# Variants of a minibinder against a SimA domain protein

The target was a SimA domain protein from Enterobacteriaceae.

Target sequence: MKKLALALCFVAGTANAASSLKQICTDYTKYLGHVYGFAVSEDESMRKLLLADMKRLNLSEAMVPKEMYKATTDDAAKMYYSMFLNPDLNETNKGAFAQMVSYCEAGPDVMIPSWPVLVANGKVRKEDAGSSFMETINSDKFKNAPGMRHQPSRNTPEFKSCVAQKLAEEKRANPSVSQSALEVAAEAQCLNGNSSVNTSSTSTGAQSLKIKRCTYDKFYAMKKDSPNVPEANLMATAKSLCEDGY

Starting binder sequence: MTEKEIKILKEMITEYVKEAKKRKDADDGMTQSRPSTWVQIAFLQLVLAAQKRFDEVREILKML

Backbone model:
């Protein structure tokens, strides 16, 4: 009777319309929040949420070995738990959650252990069922995804020349900012293809200027609030926040 | 996934872990709250763990 009632509830859940890739990856990212939350706390309420996620995602215990939860440090687990369980807490968590969803969308076949089962059971929309990590990793969509962009070599004469040029420009525009902080800002521009002289094929000049403006706005605001933190560290932090869309 | 693809992912996660450690060691308080690097590490370790490469993932994360 219990197994039949549970099977009927599960069948009703699987009888729902196919879900979008974004929804499946949203559900999987919430599952990860519960995985790491349970790993950190061993809270039974977290375990119940985890089991409900597994049913929703057609995950079995054989697909998700316990070693997977223990393959990380306690500090990393606490960070993942915080970011994925409470995306609405602040803009930082919302951004981190969205970023993980985006990564899952890029490669659901390698991210979600039950992906073949979800496809076979009609839980994935037909247009999404053929998603492939290797096709995605070689596409322009993935190359432009936050945090997955291949960084140019810092050892080339072209990069070093770009940094020297940008550094001179930044020193003129920001005479009160330390050399070491301006070097961080100059390097960031050259890594993002933000050379005013170079308009290479993947250049998005308006977007690069938006990130630069965001970076300096956050830098000056943080400098006001944290005057004792070295300026180079503030610039690096500001750059990172703006590149992540926070 | 092929061994070549796994090697690429291991190189990527190693690079991100080194960057995360560099920021943690800077002791500036601001970089410890950079979730995008941690999300990158989380993604790559989960892909490798799904390939049953648990010991390799654990060794890379020891650098933190």
């Amino acid at each position: 009777m219990k197994k039949l009632a549970l099977a009927l509830c599960f069948v009703a859940g699987t009888a729902n319309a196919a879900s979008s890739l974004k929804q499946i990856c949203t559900d999987y990212t919430k599952y990860l929040g519960h995985v790491y939350g349970f790993a950190v706390s061993e809270d039974e309420s977290m375990r119940k949420l985890l089991l409900a996620d597994m049913k929703r995602l057609n995950l079995s215990e054989a697909m998700v070995p316990k070693e997977m939860y223990k393959a990380t440090t306690d500090d990393a687990a606490k960070m993942y738990y915080s970011m994925f369980l409470n995306p609405d807490l602040n803009e930082t968590n919302k951004g981190a959650f969205a970023q993980m969803v985006s990564y899952c969308e890029a490669g659901p076949d390698v991210m979600i252990p039950s992906w073949p089962v979800l496809v076979a059971n009609g839980k994935v929309r037909k247009e999404d069922a053929g998603s492939s990590f290797m096709e995605t990793i070689n596409s322009d969509k993935f190359k432009n995804a936050p945090g997955m962009r291949h960084q140019p070599s810092r050892n080339t004469p072209e990069f070093k020349s770009c940094v020297a040029q940008k550094l001179a420009e930044e020193k003129r525009a920001n005479p009160s900012v330390s050399q070491s902080a301006l070097e961080v800002a100059a390097e960031a521009q050259c890594l993002n293809g933000n050379s005013s002289v170079n308009t290479s094929s993947t250049s998005t000049g308006a977007q690069s200027l938006k990130i630069k403006r965001c970076t300096y706005d956050k830098f000056y605001a943080m400098k006001k609030d944290s005057p004792n933190v070295p300026e180079a560290n503030l610039m690096a932090t500001a750059k990172s926040l703006c590149e992540d869309g926070y | 996934m092929t061994e070549k693809e796994i090697k690429i992912l291991k190189e990527m996660i190693t690079e991100y872990v080194k960057e995360a450690k560099k920021r943690k060691d800077a002791d500036d308080g601001m970089t410890q709250s950079r979730p995008s690097t941690w999300v990158q590490i989380a993604f790559l370790q989960l892909v490798l763990a799904a390939q049953k490469r648990f010991d390799e993932v654990r060794e890379i994360l020891k650098m933190l």

All structures, and all judgments of how an edit affected binding, were computed rather than measured.

## Helix 2 and its surroundings

The first design carried Leu9→Tyr/Pro35→Leu, in the binder's helix 1 and the loop before helix 2. The starting design could not be placed reliably on the target, so the old residues' contacts were unknown. The variant was a poorer predicted binder, and the start remained the running best. Its placement was also uncertain, which left the result unexplained.

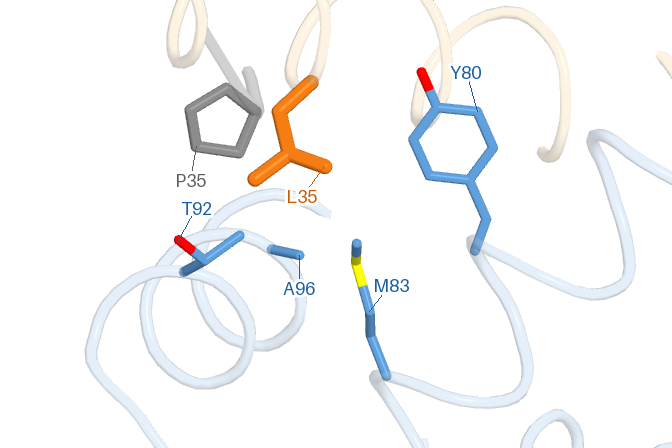
Pro35→Leu, with the old side chain in gray, the new one in orange, and target Tyr80, Met83, Thr92 and Ala96 in blue. In every panel, a dashed line is a polar contact in that particular model; only those that persist from model to model count as bonds in the text.

Phe43→Gln/Ala50→Met changed two helix 2 residues of the starting design, again without known partners. Predicted affinity fell, and the pair was dropped. No dependable binding mode emerged to show whether the lost ring or the added bulk was responsible.

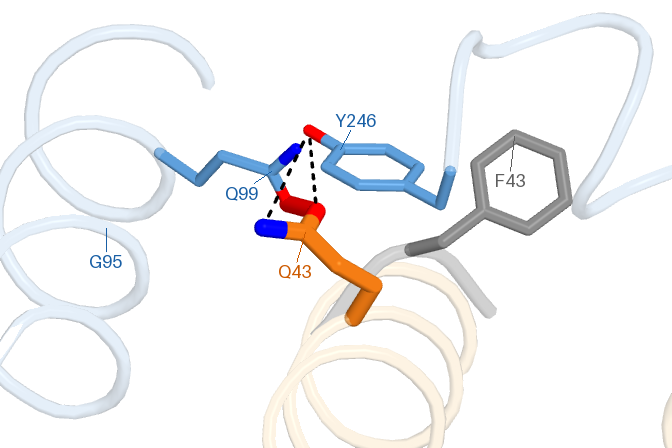
Phe43→Gln, shown with target Gly95, Gln99 and Tyr246.

Leu46→Arg put a long, positively charged side chain in place of a helix 2 leucine whose contacts were undefined. This design was less likely to bind, by the model, and was set aside. Its position on the target was too uncertain to suggest a cause.

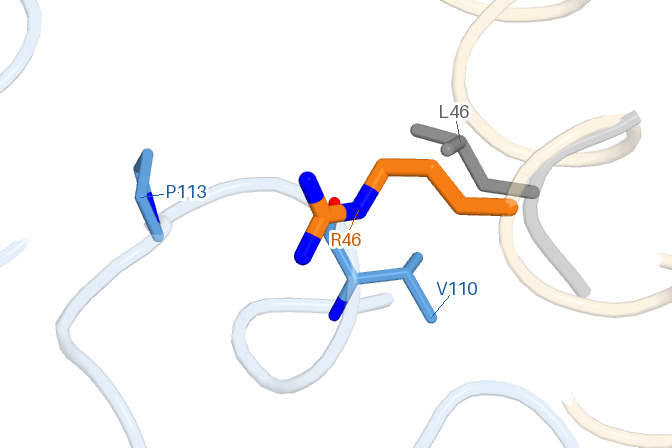
Leu46→Arg, shown with target Val110 and Pro113.

Leu46→Gln replaced the same leucine with a neutral amide. The result was a far better predicted binder and became the running best. The binder now had a defined position, with Gln46 resting against target Leu32 and hydrogen bonding to target Tyr81. This site probably suited an uncharged polar group, since leucine cannot form that bond and arginine brings extra length and a charge that is costly to bury.

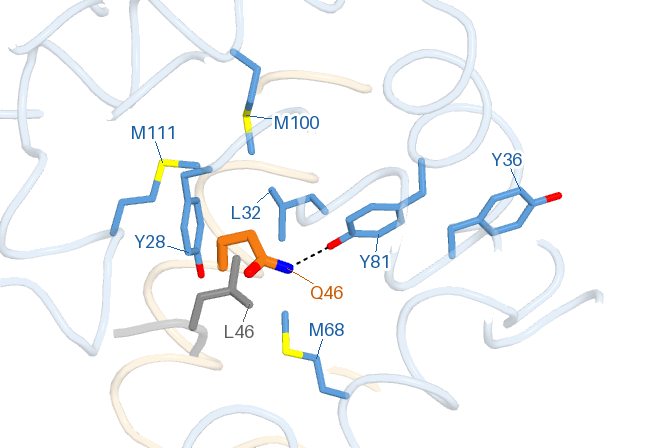
Leu46→Gln, shown with target Tyr28, Leu32, Tyr36 and Tyr81.

With Gln46 carried forward, Phe43→Arg altered a ring that lay against target Met100, Tyr103, Met111, Thr136 and Phe142. Predicted affinity fell sharply, and Phe43 was retained. The binder could no longer be placed with confidence, probably because this largely hydrophobic pocket offered little to compensate a buried charge.

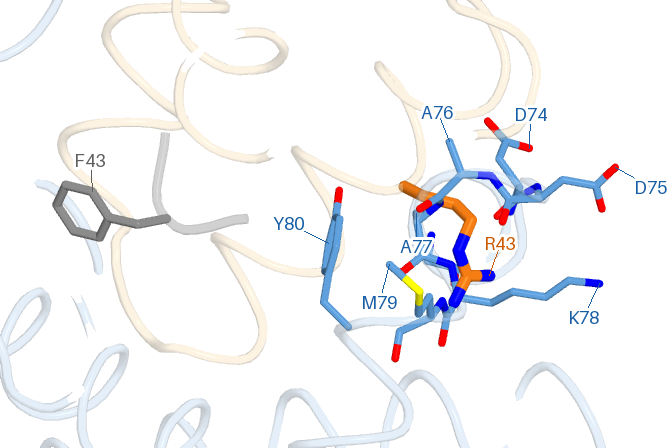
Phe43→Arg, overlaid on the earlier design's pose, with target Asp74, Asp75, Met79 and Tyr80.

Glu15→Tyr/Gln46→Asp changed a helix 1 residue that had no consistent partner, along with the glutamine that met target Leu32 and Tyr81. The design was expected to be a much weaker binder and was discarded. It had no reliable binding mode. A short, charged aspartate near target Leu32 was a plausible cause, in keeping with the arginine result, although Tyr15 may have contributed.

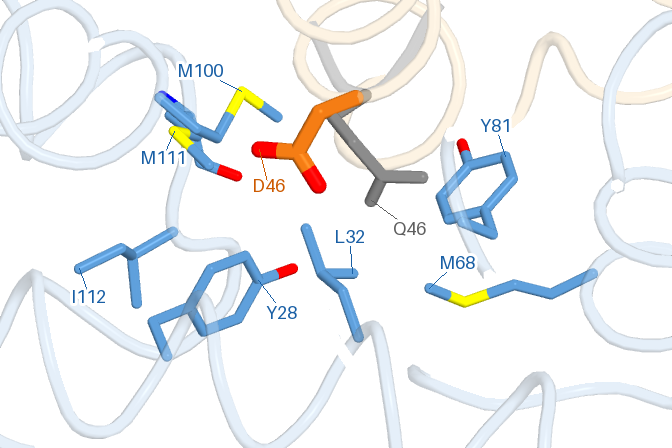
Gln46→Asp, overlaid on the earlier design's pose, with target Tyr28, Leu32 and Tyr81.

## Helix 1 and the far end of helix 2

Lys22→Arg/Ala49→Phe edited helices 1 and 2 at positions that made no lasting contact with the target. The pair was predicted to improve binding, and both edits joined Gln46 in the running best. Phe49 reached target Met68 and Ala71, while Arg22 remained unengaged. The binder also shifted, bringing its Tyr16 against target Phe142 and Met148 and its Phe43 from target Thr136 to Phe133, while a few other contacts lapsed. New hydrophobic packing by Phe49 was the likelier source of the gain, but neither edit was tested alone.

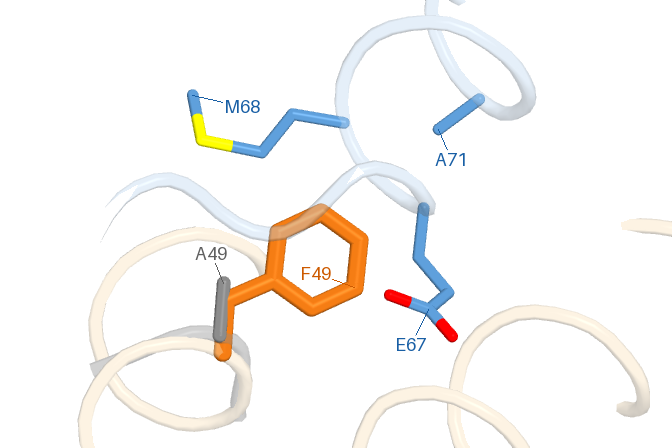
Ala49→Phe, shown with target Glu67, Met68 and Ala71.

Glu5→Tyr/Met30→Glu replaced a helix 1 residue touching target Met134 and a loop residue touching target Arg154. This was a far poorer predicted binder and was not kept. Tyr5 lay against target Met134 and Ile137 and hydrogen bonded to Asn138, but Glu30 found no stable partner. As the binder moved, its Met12 left target Ile137 and its Tyr16 left target Phe142 and Met148. These losses may have outweighed the tyrosine's local gains.

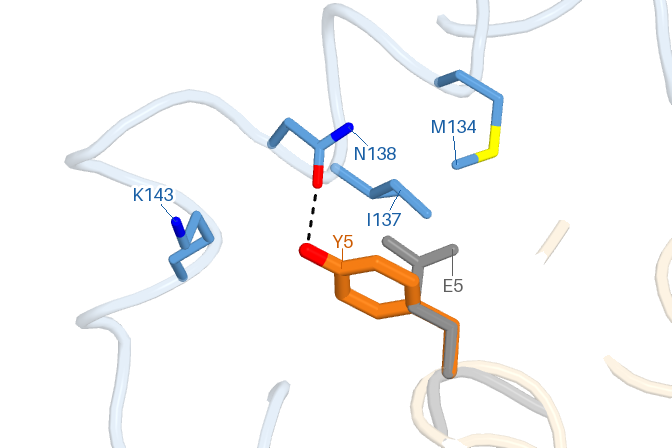
Glu5→Tyr, shown with target Met134, Ile137, Asn138 and Lys143.

Tyr16→Glu/Val47→Lys introduced a charge into each of the first two helices. Tyr16 had touched target Phe142 and Met148 and hydrogen bonded to the Phe142 backbone, while Val47 had sat among target Val110, Met111 and Phe133. By the model, the variant was far less likely to bind, and the running best stood. No trustworthy placement remained. Both charges replaced residues facing nonpolar surface, so either could have disrupted the interface.

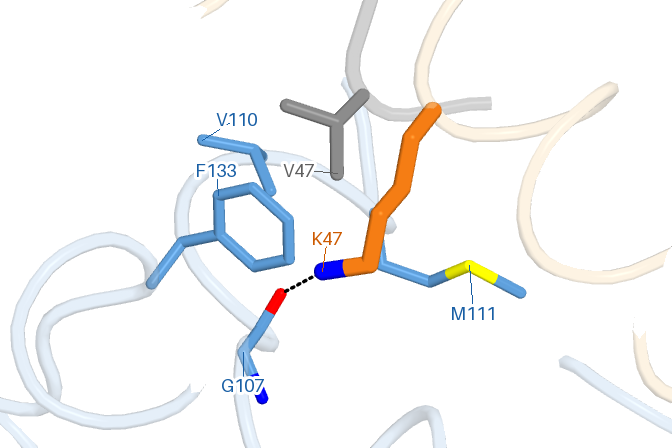
Val47→Lys, shown with target Gly107, Val110, Met111 and Phe133.

Leu9→Ala/Asp28→Glu shortened a helix 1 side chain that contacted target Phe133 and Ile137, and lengthened a loop residue with no regular partner. Predicted affinity rose, making this the running best. Ala9 touched only target Phe133, and Glu28 stayed free. The binder shifted again: its Glu5 met target Phe133 and bonded to the Met134 backbone, and its Lys7 reached target Asn228. Meanwhile, binder Tyr16 left target Phe142 and Met148, and binder Phe43 left target Phe133. The smaller side chain may have let helix 1 settle more favorably, though an effect of Glu28 could not be excluded.

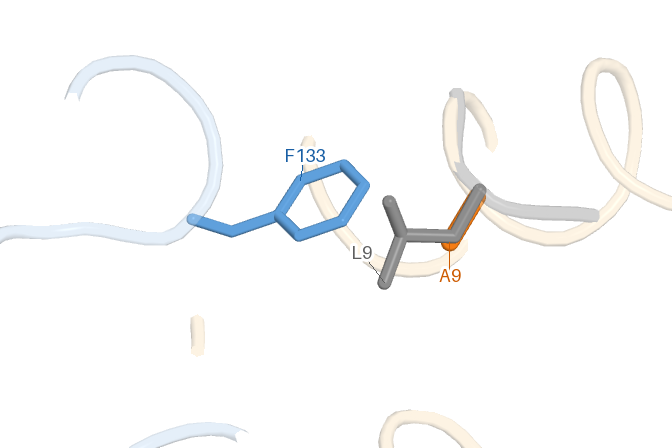
Leu9→Ala, shown with target Phe133.

Ala9→Pro changed the alanine now resting on target Phe133. The edit was predicted to impair binding severely, so alanine stayed. The variant had no well-defined position on the target. Proline lacks the backbone hydrogen needed for helical hydrogen bonding, and it probably distorted helix 1.

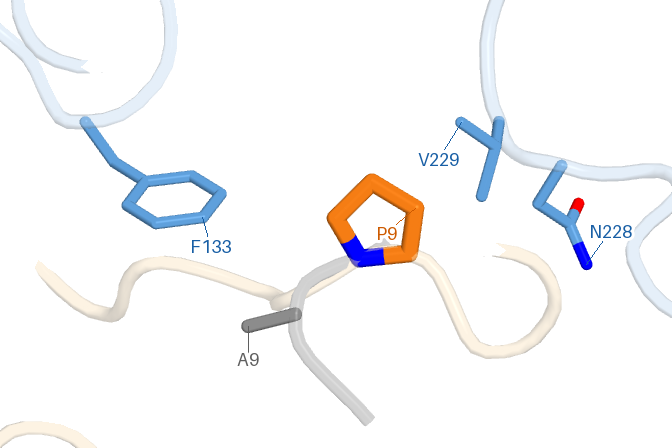
Ala9→Pro, overlaid on the earlier design's pose, with target Phe133, Asn228 and Val229.

## The middle of helix 1, the loop and helix 3

Glu15→Ser/Tyr16→Leu altered neighbors in helix 1. By now Glu15 touched target Met222, hydrogen bonded to Ser226 and lay near the like-charged Asp225, while Tyr16 contacted target Thr237 and Leu241. Predicted affinity was essentially unchanged, and the edits were not adopted. Ser15 preserved the packing and hydrogen bond, Leu16 kept the tyrosine's partners, and binder Glu11 gained target Pro227. Smaller side chains apparently sufficed, and removing the charge brought no evident benefit.

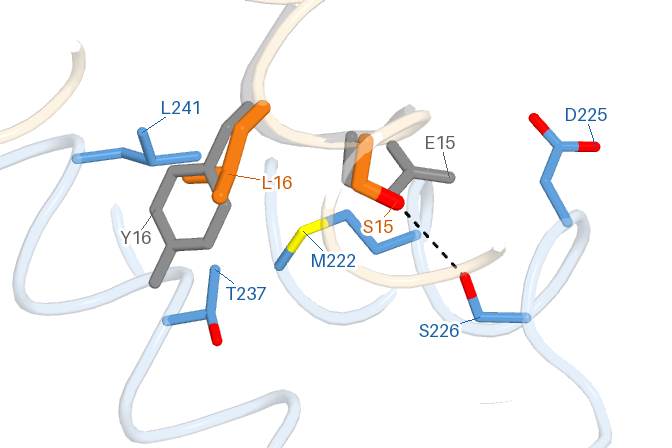
Glu15→Ser/Tyr16→Leu, shown with target Met222, Asp225, Ser226, Thr237 and Leu241.

Glu11→Asp/Pro35→Leu came next. In helix 1, Glu11 had touched target Ser226 and hydrogen bonded to Asn228 and the backbone of Asn228 and Val229; in the loop, Pro35 had met target Gln99 and Met148. The design was about as likely to bind, by the model, and did not replace the running best. Asp11 only grazed target Ser226, and Leu35 lay against target Met83 and Thr92. Binder Gln32 gained a hydrogen bond to the backbone of target Gly147, while the losses included a salt bridge between binder Lys18 and target Asp225. Gains in the loop may have offset losses along the helix, or these contacts may have mattered little.

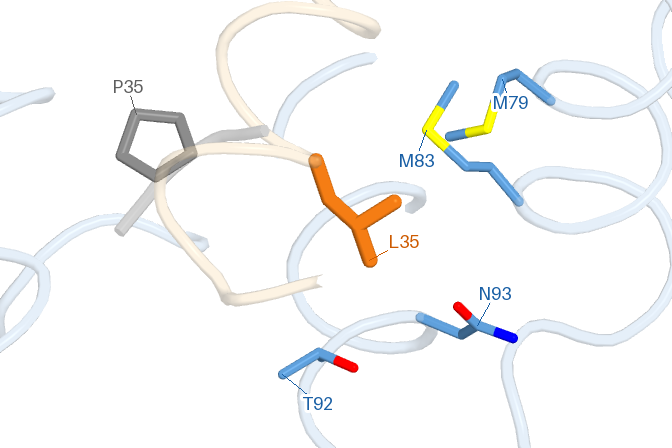
Pro35→Leu, shown with target Met79, Met83, Thr92 and Asn93.

Glu15→Asn/Leu61→Phe changed the glutamate beside target Met222, Asp225 and Ser226, together with a helix 3 leucine touching target Thr72. The variant was a comparable predicted binder and was not carried forward. Asn15 held on to target Met222 and Ser226, and Phe61 spread over target Thr72, Thr73 and Ala76. Elsewhere, gains such as binder Met12 meeting target Phe133 accompanied losses such as binder Phe49 leaving target Met63, and these seemingly balanced.

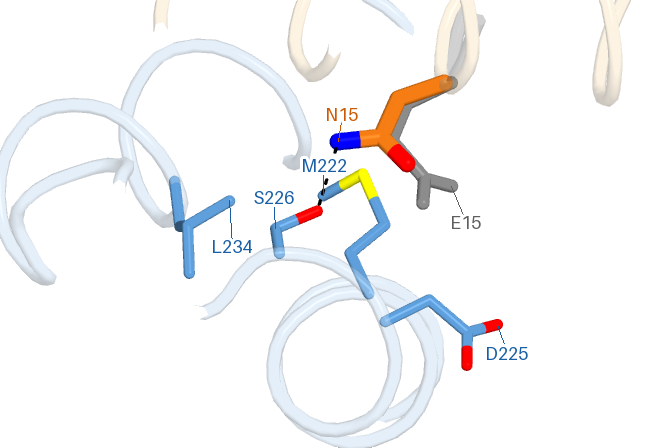
Glu15→Asn, shown with target Met222, Asp225, Ser226 and Leu234.

Leu61→Phe was then made alone, at the residue contacting target Thr72. Predicted affinity again held level, and leucine was retained. Phe61 now touched only target Thr73. Binder Val57 and Leu64 reached target Ala71 and Thr73, respectively, but the losses included hydrogen bonds from binder Thr37 to target Asp244 and from binder Gln45 to target Tyr36. The ring appeared to redistribute contacts without a net gain.

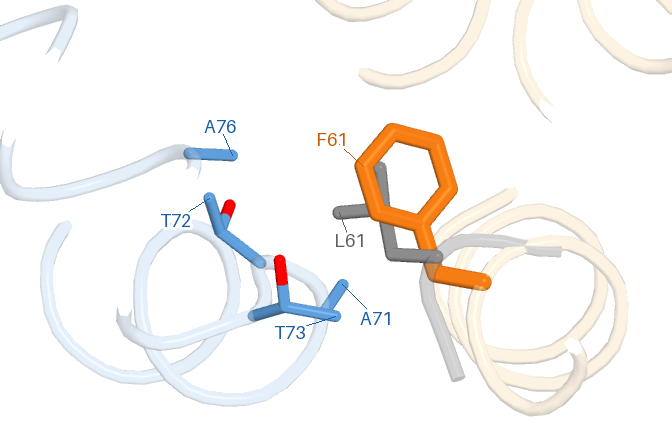
Leu61→Phe, shown with target Ala71, Thr72, Thr73 and Ala76.

## The whole interface

The best design overall carried Leu9→Ala/Lys22→Arg/Asp28→Glu/Leu46→Gln/Ala49→Phe. It was a far better predicted binder than the start, with a confidently modelled interface.

Final binder sequence: MTEKEIKIAKEMITEYVKEAKRRKDADEGMTQSRPSTWVQIAFLQQVLFAQKRFDEVREILKML

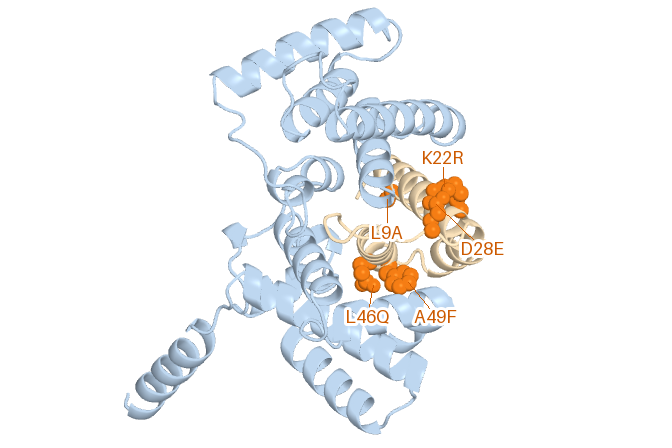
The final complex, with the target in pale blue, the binder in pale orange, and side chains that differ from the start as orange spheres.

The predictions favored an interface centered on binder helix 2. The clearest preference was for a neutral polar side chain at position 46, where glutamine finally lay against target Leu32 and hydrogen bonded to target Tyr28. Around it, they favored hydrophobic binder residues: Phe43 among target Met100, Tyr103, Met111 and Phe142 and, on the evidence of paired edits, Val47 against target Val110 and Phe133, and Phe49 against target Met63, Met68 and Ala71. Binder Trp38 and Val39 also packed extensively but were never varied.

In helix 1, the predictions favored a small, helix-compatible residue at position 9, although that gain also came from a pair. Binder position 15 tolerated smaller polar residues, position 16 tolerated leucine, and position 61 in helix 3 accepted either leucine or phenylalanine. The predictions argued against proline at position 9 and against charge at positions 43 and 46, and possibly at 16 and 47. They also gave no reward for bulk that added local contacts while others were lost elsewhere.